# Mutating a Nanobody Against a Bacterial ACB Domain

The target is a bacterial protein containing an acyl-CoA-binding (ACB) domain. The site in question spans several of its helices and the adjoining loops, and the binder is a nanobody (VHH).

Target sequence: MSDLQARFDQAQIDVKGLSERPANMTLLRLYALYKQGAEGDAHGDKPGFTDIVGRYKFEAWEGLKGTLQDEAKQKYIDLVEELKSGATT

Starting nanobody: QWQLVESGGGLVQAGGSLRLSCTASGRTPGIELIGWYRQTAGNEREWVAFIDDDGRILYADSVKGRFTISRDNAKNTVYLQMNSLKPEDTAVYYCARIFIPIDGGKGTIYWGQGTPVTVSS

Predicted complex (target, then binder):
Amino acid sequence: MSDLQARFDQAQIDVKGLSERPANMTLLRLYALYKQGAEGDAHGDKPGFTDIVGRYKFEAWEGLKGTLQDEAKQKYIDLVEELKSGATT
Amino acid sequence: QWQLVESGGGLVQAGGSLRLSCTASGRTPGIELIGWYRQTAGNEREWVAFIDDDGRILYADSVKGRFTISRDNAKNTVYLQMNSLKPEDTAVYYCARIFIPIDGGKGTIYWGQGTPVTVSS
Repeated sequence: MSDLQARFDQAQIDVKGLSERPANMTLLRLYALYKQGAEGDAHGDKPGFTDIVGRYKFEAWEGLKGTLQDEAKQKYIDLVEELKSGATT
Repeated sequence: QWQLVESGGGLVQAGGSLRLSCTASGRTPGIELIGWYRQTAGNEREWVAFIDDDGRILYADSVKGRFTISRDNAKNTVYLQMNSLKPEDTAVYYCARIFIPIDGGKGTIYWGQGTPVTVSS
């Protein structure tokens, strides 16, 4: 496991322990960065006409198309650290 | 309680317009989407248009360019302007308020009572 991967995994744990809930835009960005880091560019079937929640999340992930997986992992880690320190919401 | 008050709807000729409104009270702790599903007899409800707290909008392909969703935060009200209506748009339109858990799982949907829309040819 690379050092970056270990830090990415730890950030996923840390985000669940935050004392204050992040703002809605930040939560969506965390989700999209997680997907891009873990799985790369958006792929698979888009959610269907009955699943607006899935479609909303898929479009956020799709918006990161072209971001390298390691770059997305580093951005995710950075965002979680900012949340832990109170530098952002 | 999560209450949704809907208005609008009715009977209109093809090519006409209608405006639906939906006023929501209370707040959810997650990302909130508010908008409309629609349903024809014998079919599942399908999403039509939704808007989030930050103004991000999603439209179903079948209504893009014809329907416009907007939000008046001061009134806690969302509007669906439906232009260039077709007989295929005939359905019961349900305002829906959706809480999205970002960490996975399905959202929770709170439904309005439904507003009938009939588009005659």

All structures and effects on binding here are computed, so they are plausible estimates rather than measurements.

Numbering is sequential along each chain. Target residues are always labelled as such, and all others belong to the nanobody. At the start, framework residues Y37, E44, E46 and W47 meet the target's G48–T50 loop, while all three CDR loops converge on target Y56. Each step mutates the template, meaning the best design so far.

## Step 1

Q: L33 rests on target Y56, D54 grazes target M25, and I100 touches target V53 and Y56. Does changing L to W at position 33, D to K at 54 and I to K at 100 improve predicted binding?

A: No, it makes it far worse, and no reliable pose emerges. Bulk or charge near target Y56 may be responsible, but the three effects cannot be separated.

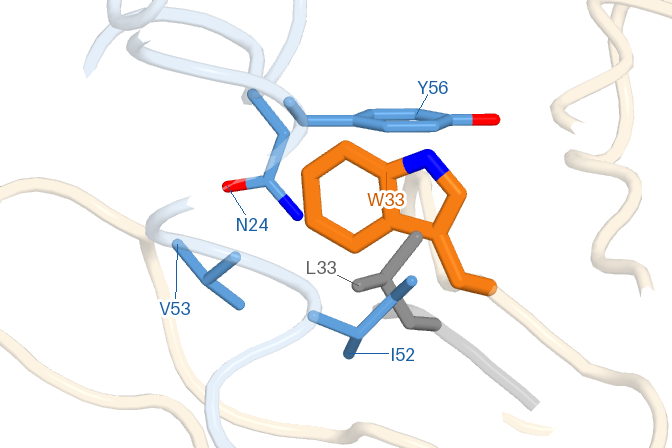
L to W at position 33 beside target N24, I52, V53 and Y56, with the old side chain gray, the new one orange and target residues blue. These views use one predicted model apiece and draw its polar contacts as dashes; the discussion ignores those that don't recur across predictions.

## Step 2

Q: Neither D53 nor D103 touches the target steadily. With D to E at position 53 and D to S at 103, would the nanobody lose grip?

A: No, its predicted grip stays about the same, and the template is kept. E53 only brushes target N24 and S103 finds no steady partner, which probably explains the neutral result.

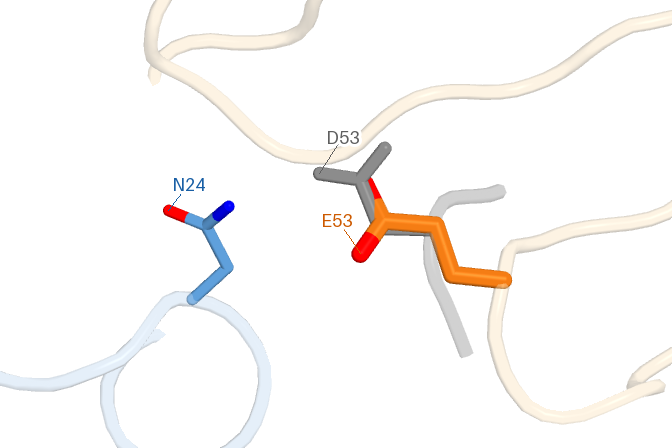
D to E at position 53, with target N24.

## Step 3

Q: L33, in CDR1, lies against target Y56. Is the variant with L to Y at position 33 a poorer binder than the template?

A: Yes, it is predicted to be far poorer, and it cannot be placed on the target with confidence. This mutation stands alone, suggesting that a phenol ring fits badly in leucine's space.

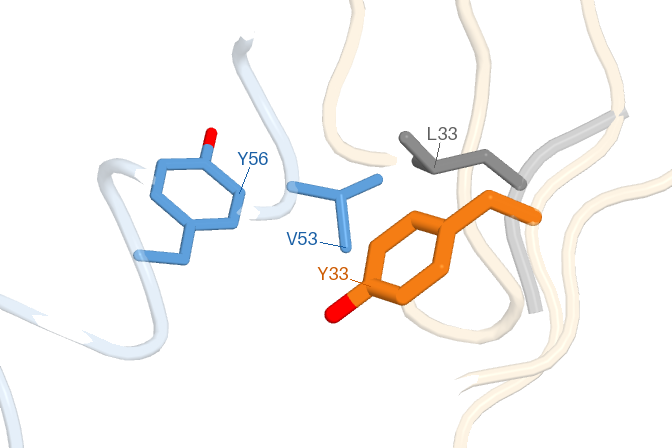
L to Y at position 33 near target V53 and Y56, with the old binder laid onto the new pose.

## Step 4

Q: I31 touches target N24 and Y56, F50 touches target I52, and L58 touches target R55, Y56 and E59. Does changing I to E at position 31, F to Y at 50 and L to E at 58 improve binding?

A: No, predicted binding worsens, and the pose is uncertain. All three mutations make hydrophobic contact residues more polar, plausibly raising the cost of burying them.

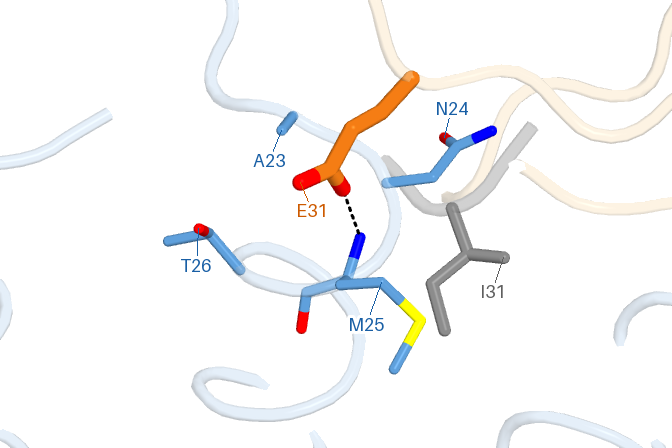
I to E at position 31 near target A23, N24, M25 and T26, with the old binder laid onto the new pose.

## Step 5

Q: In CDR3, I98 skims target I52 and V53, while F99 and K106 make no lasting contact. Would I to V at position 98, F to L at 99 and K to S at 106 loosen the grip?

A: No, the modelled grip tightens, and this variant becomes the template. V98 settles against target I52, L99 brushes target V53, and P101 gains contact with target V53. Smaller side chains may let the loop sit closer, though no single mutation can take the credit.

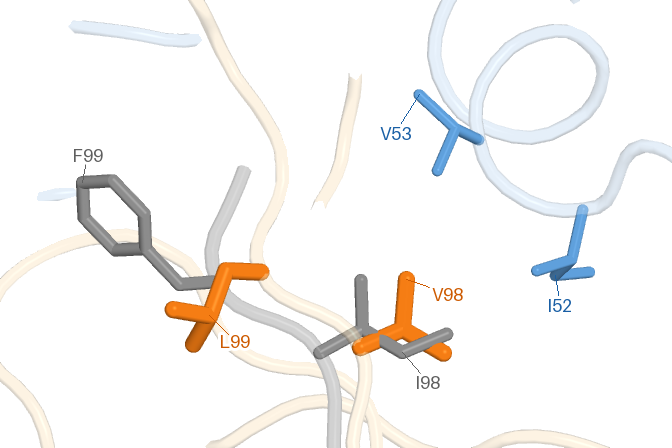
I to V at position 98 and F to L at 99, with target I52 and V53.

## Step 6

Q: L33 and D52 both touch target Y56, and D52 also hydrogen-bonds to it. Is the variant with L to I at position 33 and D to Y at 52 a poorer binder than the template?

A: Yes, far poorer in the prediction, with no dependable pose. Isoleucine branches nearer the backbone and tyrosine is much larger than aspartate, so either might disturb the fit around target Y56.

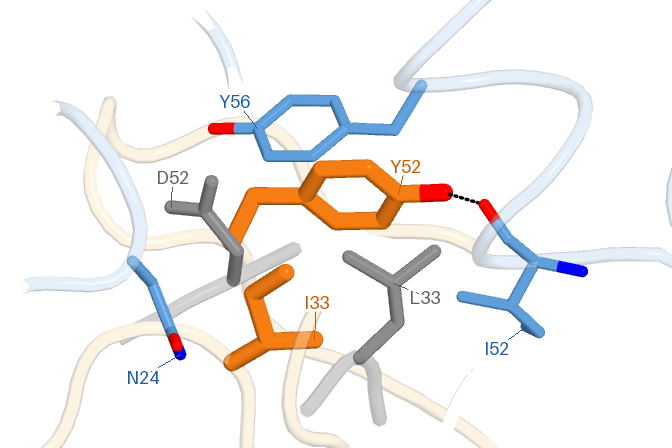
D to Y at position 52 and L to I at 33, with target N24, I52 and Y56.

## Step 7

Q: D54 contacts target M25, L58 contacts target R55, Y56 and E59, and I100 contacts target V53 and Y56. Does changing D to Y at position 54, L to F at 58 and I to E at 100 improve binding?

A: No, computed binding is far worse. The pose shifts: Y54 still meets target M25, but F58 loses target R55, V98 loses target I52, and E100 holds nothing steadily. A carboxylate probably suits the nonpolar patch at target V53 poorly, although the other mutations may contribute.

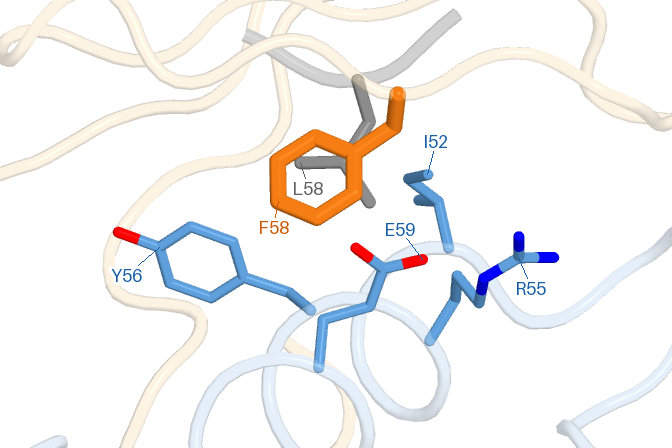
L to F at position 58, with target I52, R55, Y56 and E59.

## Step 8

Q: D53 has no steady partner, and I100 sits on target V53 and Y56. With D to E at position 53 and I to F at 100, would the nanobody lose grip?

A: No, its predicted grip tightens, and both mutations enter the template. In a shifted pose, E53 meets target M25. F100 lies against target N24, L28, V53 and Y56, and its backbone hydrogen-bonds to target R21 and N24.

The V98 backbone also bonds to target N24, P101 reaches target K57 and D103 reaches target K16, while I31 and D52 lose their hold on target Y56. The phenyl ring probably fills space between helices. E53 made little difference in step 2, but it may help in this pose.

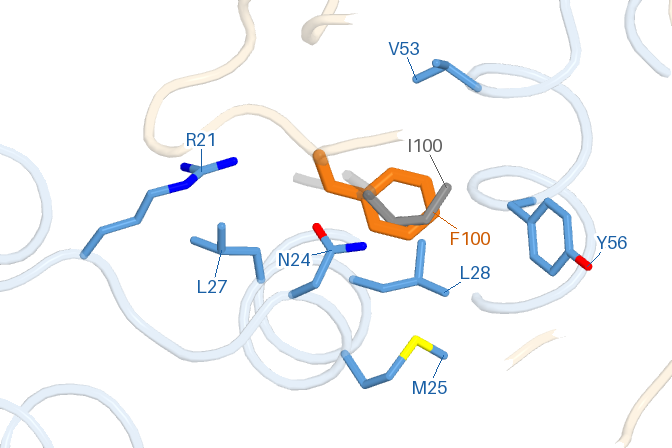
I to F at position 100 among target R21, N24, L28, V53 and Y56, with the old binder laid onto the new pose.

## Step 9

Q: L58, in CDR2, now rests on target Y56. Is the variant with L to Y at position 58 a poorer binder than the template?

A: Yes, it is expected to be far poorer. Y58 touches target F49 and Y56, and D52 regains its bond to target Y56. However, Y37 loses its hydrogen bonds to the backbone of target T50 and I52, and its packing against the latter. The larger side chain may pry the framework from the target's loop.

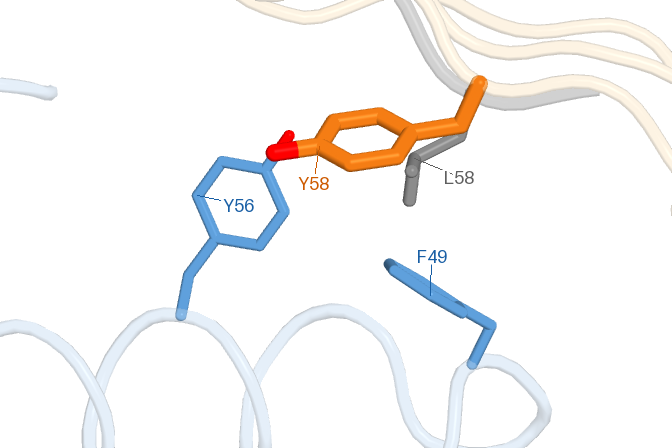
L to Y at position 58 near target F49 and Y56, with the old binder laid onto the new pose.

## Step 10

Q: D52, in CDR2, only grazes target M25 and Y56. Does D to N at position 52 improve binding?

A: No, predicted binding is worse. Yet N52 sits more closely against both residues, the F50 backbone bonds to target Y56, and L58 reaches target E59. These contacts do not explain why removing the charge hurts.

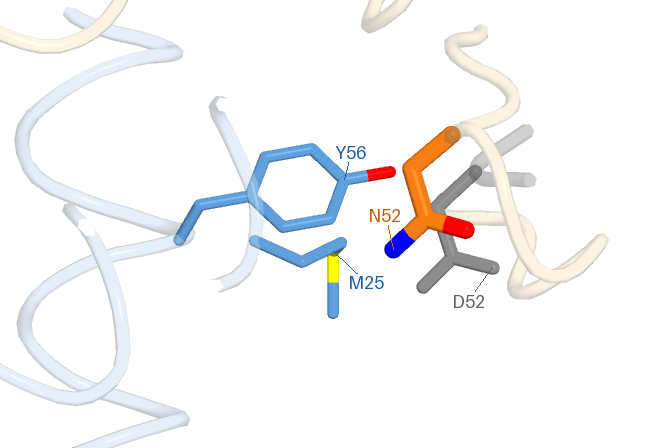
D to N at position 52, with target M25 and Y56.

## Step 11

Q: The V98 backbone bonds to target N24, and I102 touches target R21 and L27. Would V to N at position 98 and I to E at 102 loosen the grip?

A: Yes, the modelled grip loosens greatly. N98 trades the bond for contact with target V53. E102 forms a salt bridge with target R21 but leaves target L27, and P101 loses target K57. The charge pair apparently cannot repay the loss of two hydrophobic side chains.

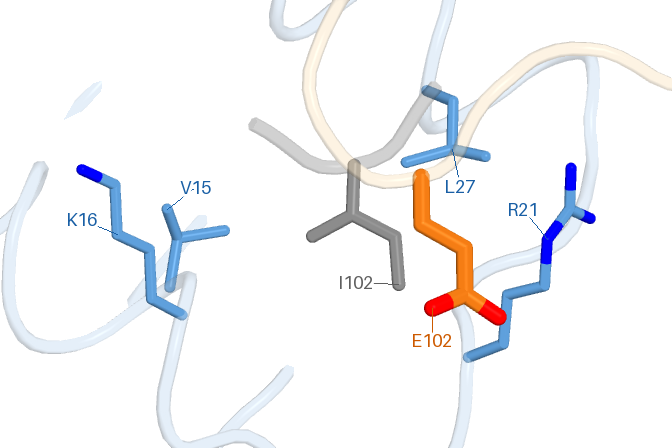
I to E at position 102, with target V15, K16, R21 and L27.

## Step 12

Q: L33 touches target Y56, while F100 contacts target N24, L28, V53 and Y56 and bonds to target R21 and N24. Is the variant with L to V at position 33 and F to W at 100 a poorer binder than the template?

A: Yes, a far poorer one, as computed. V33 still meets target Y56. W100 keeps the backbone bonds but exchanges target V53 for target K57, which P101 loses. Valine may be too short, tryptophan too large, or both.

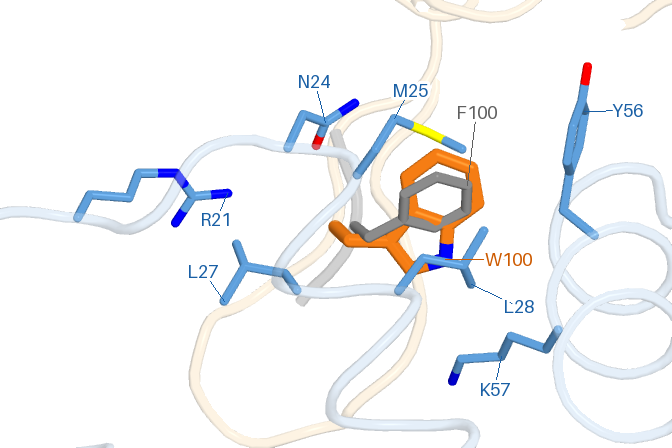
F to W at position 100, with target R21, N24, L28, Y56 and K57.

## Step 13

Q: L33 offers target Y56 a nonpolar surface. Does L to D at position 33 improve binding?

A: No, it makes predicted binding worse. D33 turns to hydrogen-bond with target N24 and D52 bonds to target Y56, while Y37 loses its bonds to target T50 and I52. Together with step 3, this suggests that both leucine's shape and its hydrophobicity matter.

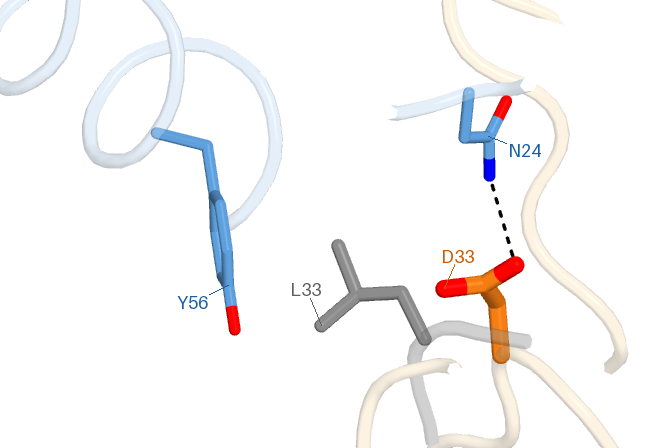
L to D at position 33, with target N24 and Y56.

## Step 14

Q: D52 makes only glancing contact with target M25 and Y56. With D to F at position 52, would the nanobody lose grip?

A: Yes, its grip is predicted to loosen. F52 spreads over target N24, M25, L28 and Y56, and other CDR2 contacts form. But F100 loses target V53, D103 loses target K16, and Y37 loses its bond to target I52. The ring may compete with F100, though crowding would not explain why asparagine also fares worse.

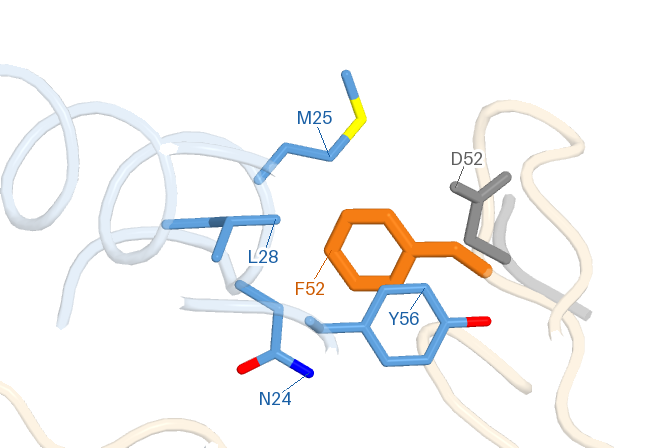
D to F at position 52, with target N24, M25, L28 and Y56.

## Step 15

Q: F50, in CDR2, lies against target I52 and Y56. Is the variant with F to Y at position 50 a poorer binder than the template?

A: Yes, it is modelled as far poorer. Y50 keeps target I52 but loses target Y56, L58 picks up target F49, and Y37 loses its bonds to target T50 and I52. There seems to be little room for a hydroxyl in this hydrophobic spot.

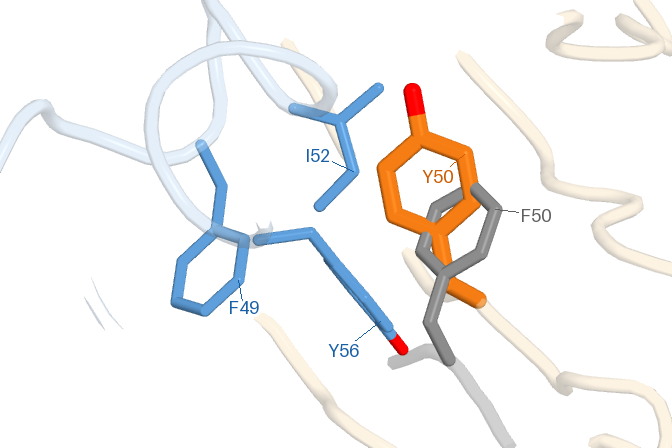
F to Y at position 50, with target F49, I52 and Y56.

## Step 16

Q: The nanobody's R56, in CDR2, scarcely reaches target Y56. Does R to F at position 56 improve binding?

A: Yes, predicted binding improves, and the mutation joins the template. F56 rests on target Y56 and E59, and the backbones of F56 and F50 both bond to target Y56. D52 closes on target Y56 and L58 on target E59, although I102 loses target R21. A rigid ring probably covers the tyrosine better than a flexible, charged chain.

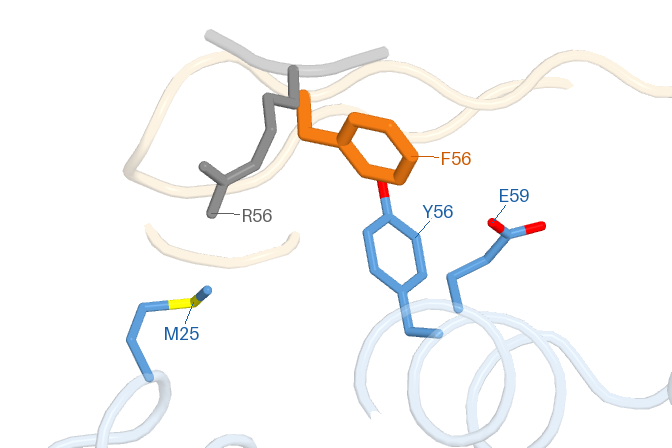
R to F at position 56, with target M25, Y56 and E59.

## Step 17

Q: P29, in CDR1, has no steady contact with the target. Would P to S at position 29 loosen the grip?

A: No, the predicted grip is about the same, and the template stays. S29 is also unengaged, though E32 now touches target N24. The position probably lies too far from the interface to matter much.

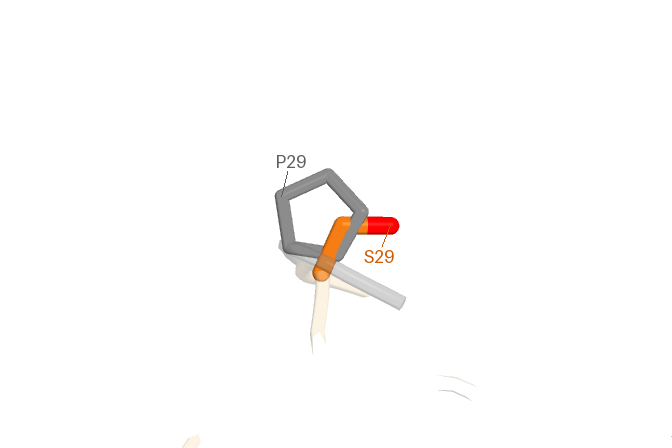
P to S at position 29, with no target residue close enough to draw.

## What this target wants

The best design is the template from step 16, predicted to bind far better than the start. It carries D to E at position 53, R to F at 56, I to V at 98, F to L at 99, I to F at 100 and K to S at 106.

Final nanobody: QWQLVESGGGLVQAGGSLRLSCTASGRTPGIELIGWYRQTAGNEREWVAFIDEDGFILYADSVKGRFTISRDNAKNTVYLQMNSLKPEDTAVYYCARVLFPIDGGSGTIYWGQGTPVTVSS

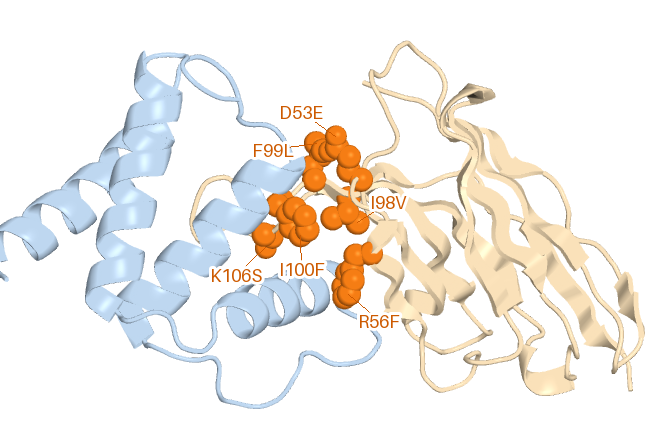
The final complex, with the target pale blue, the nanobody pale orange and side chains that differ from the start as orange spheres.

The predictions favor a hydrophobic collar around target Y56: leucine at positions 33 and 58, and phenylalanine at 50, 56 and 100. In CDR3, they favor small, nonpolar V98 and aromatic F100, both bonding through their backbones to target N24, with P101 on target K57 and aliphatic I102 on target V15 and L27. Aromatic Y37 and W47 anchor the framework to the target's G48–I52 stretch, and every variant seen to lose both Y37 bonds is predicted to bind worse.

The predictions disfavor tyrosine at 33, 50 or 58, aspartate at 33, and replacing D52. Charge at 100 or 102 and tryptophan at 100 also look unfavorable, though these appear only alongside other mutations. They favor side chains that add packing while leaving the framework and CDR3 contacts largely in place.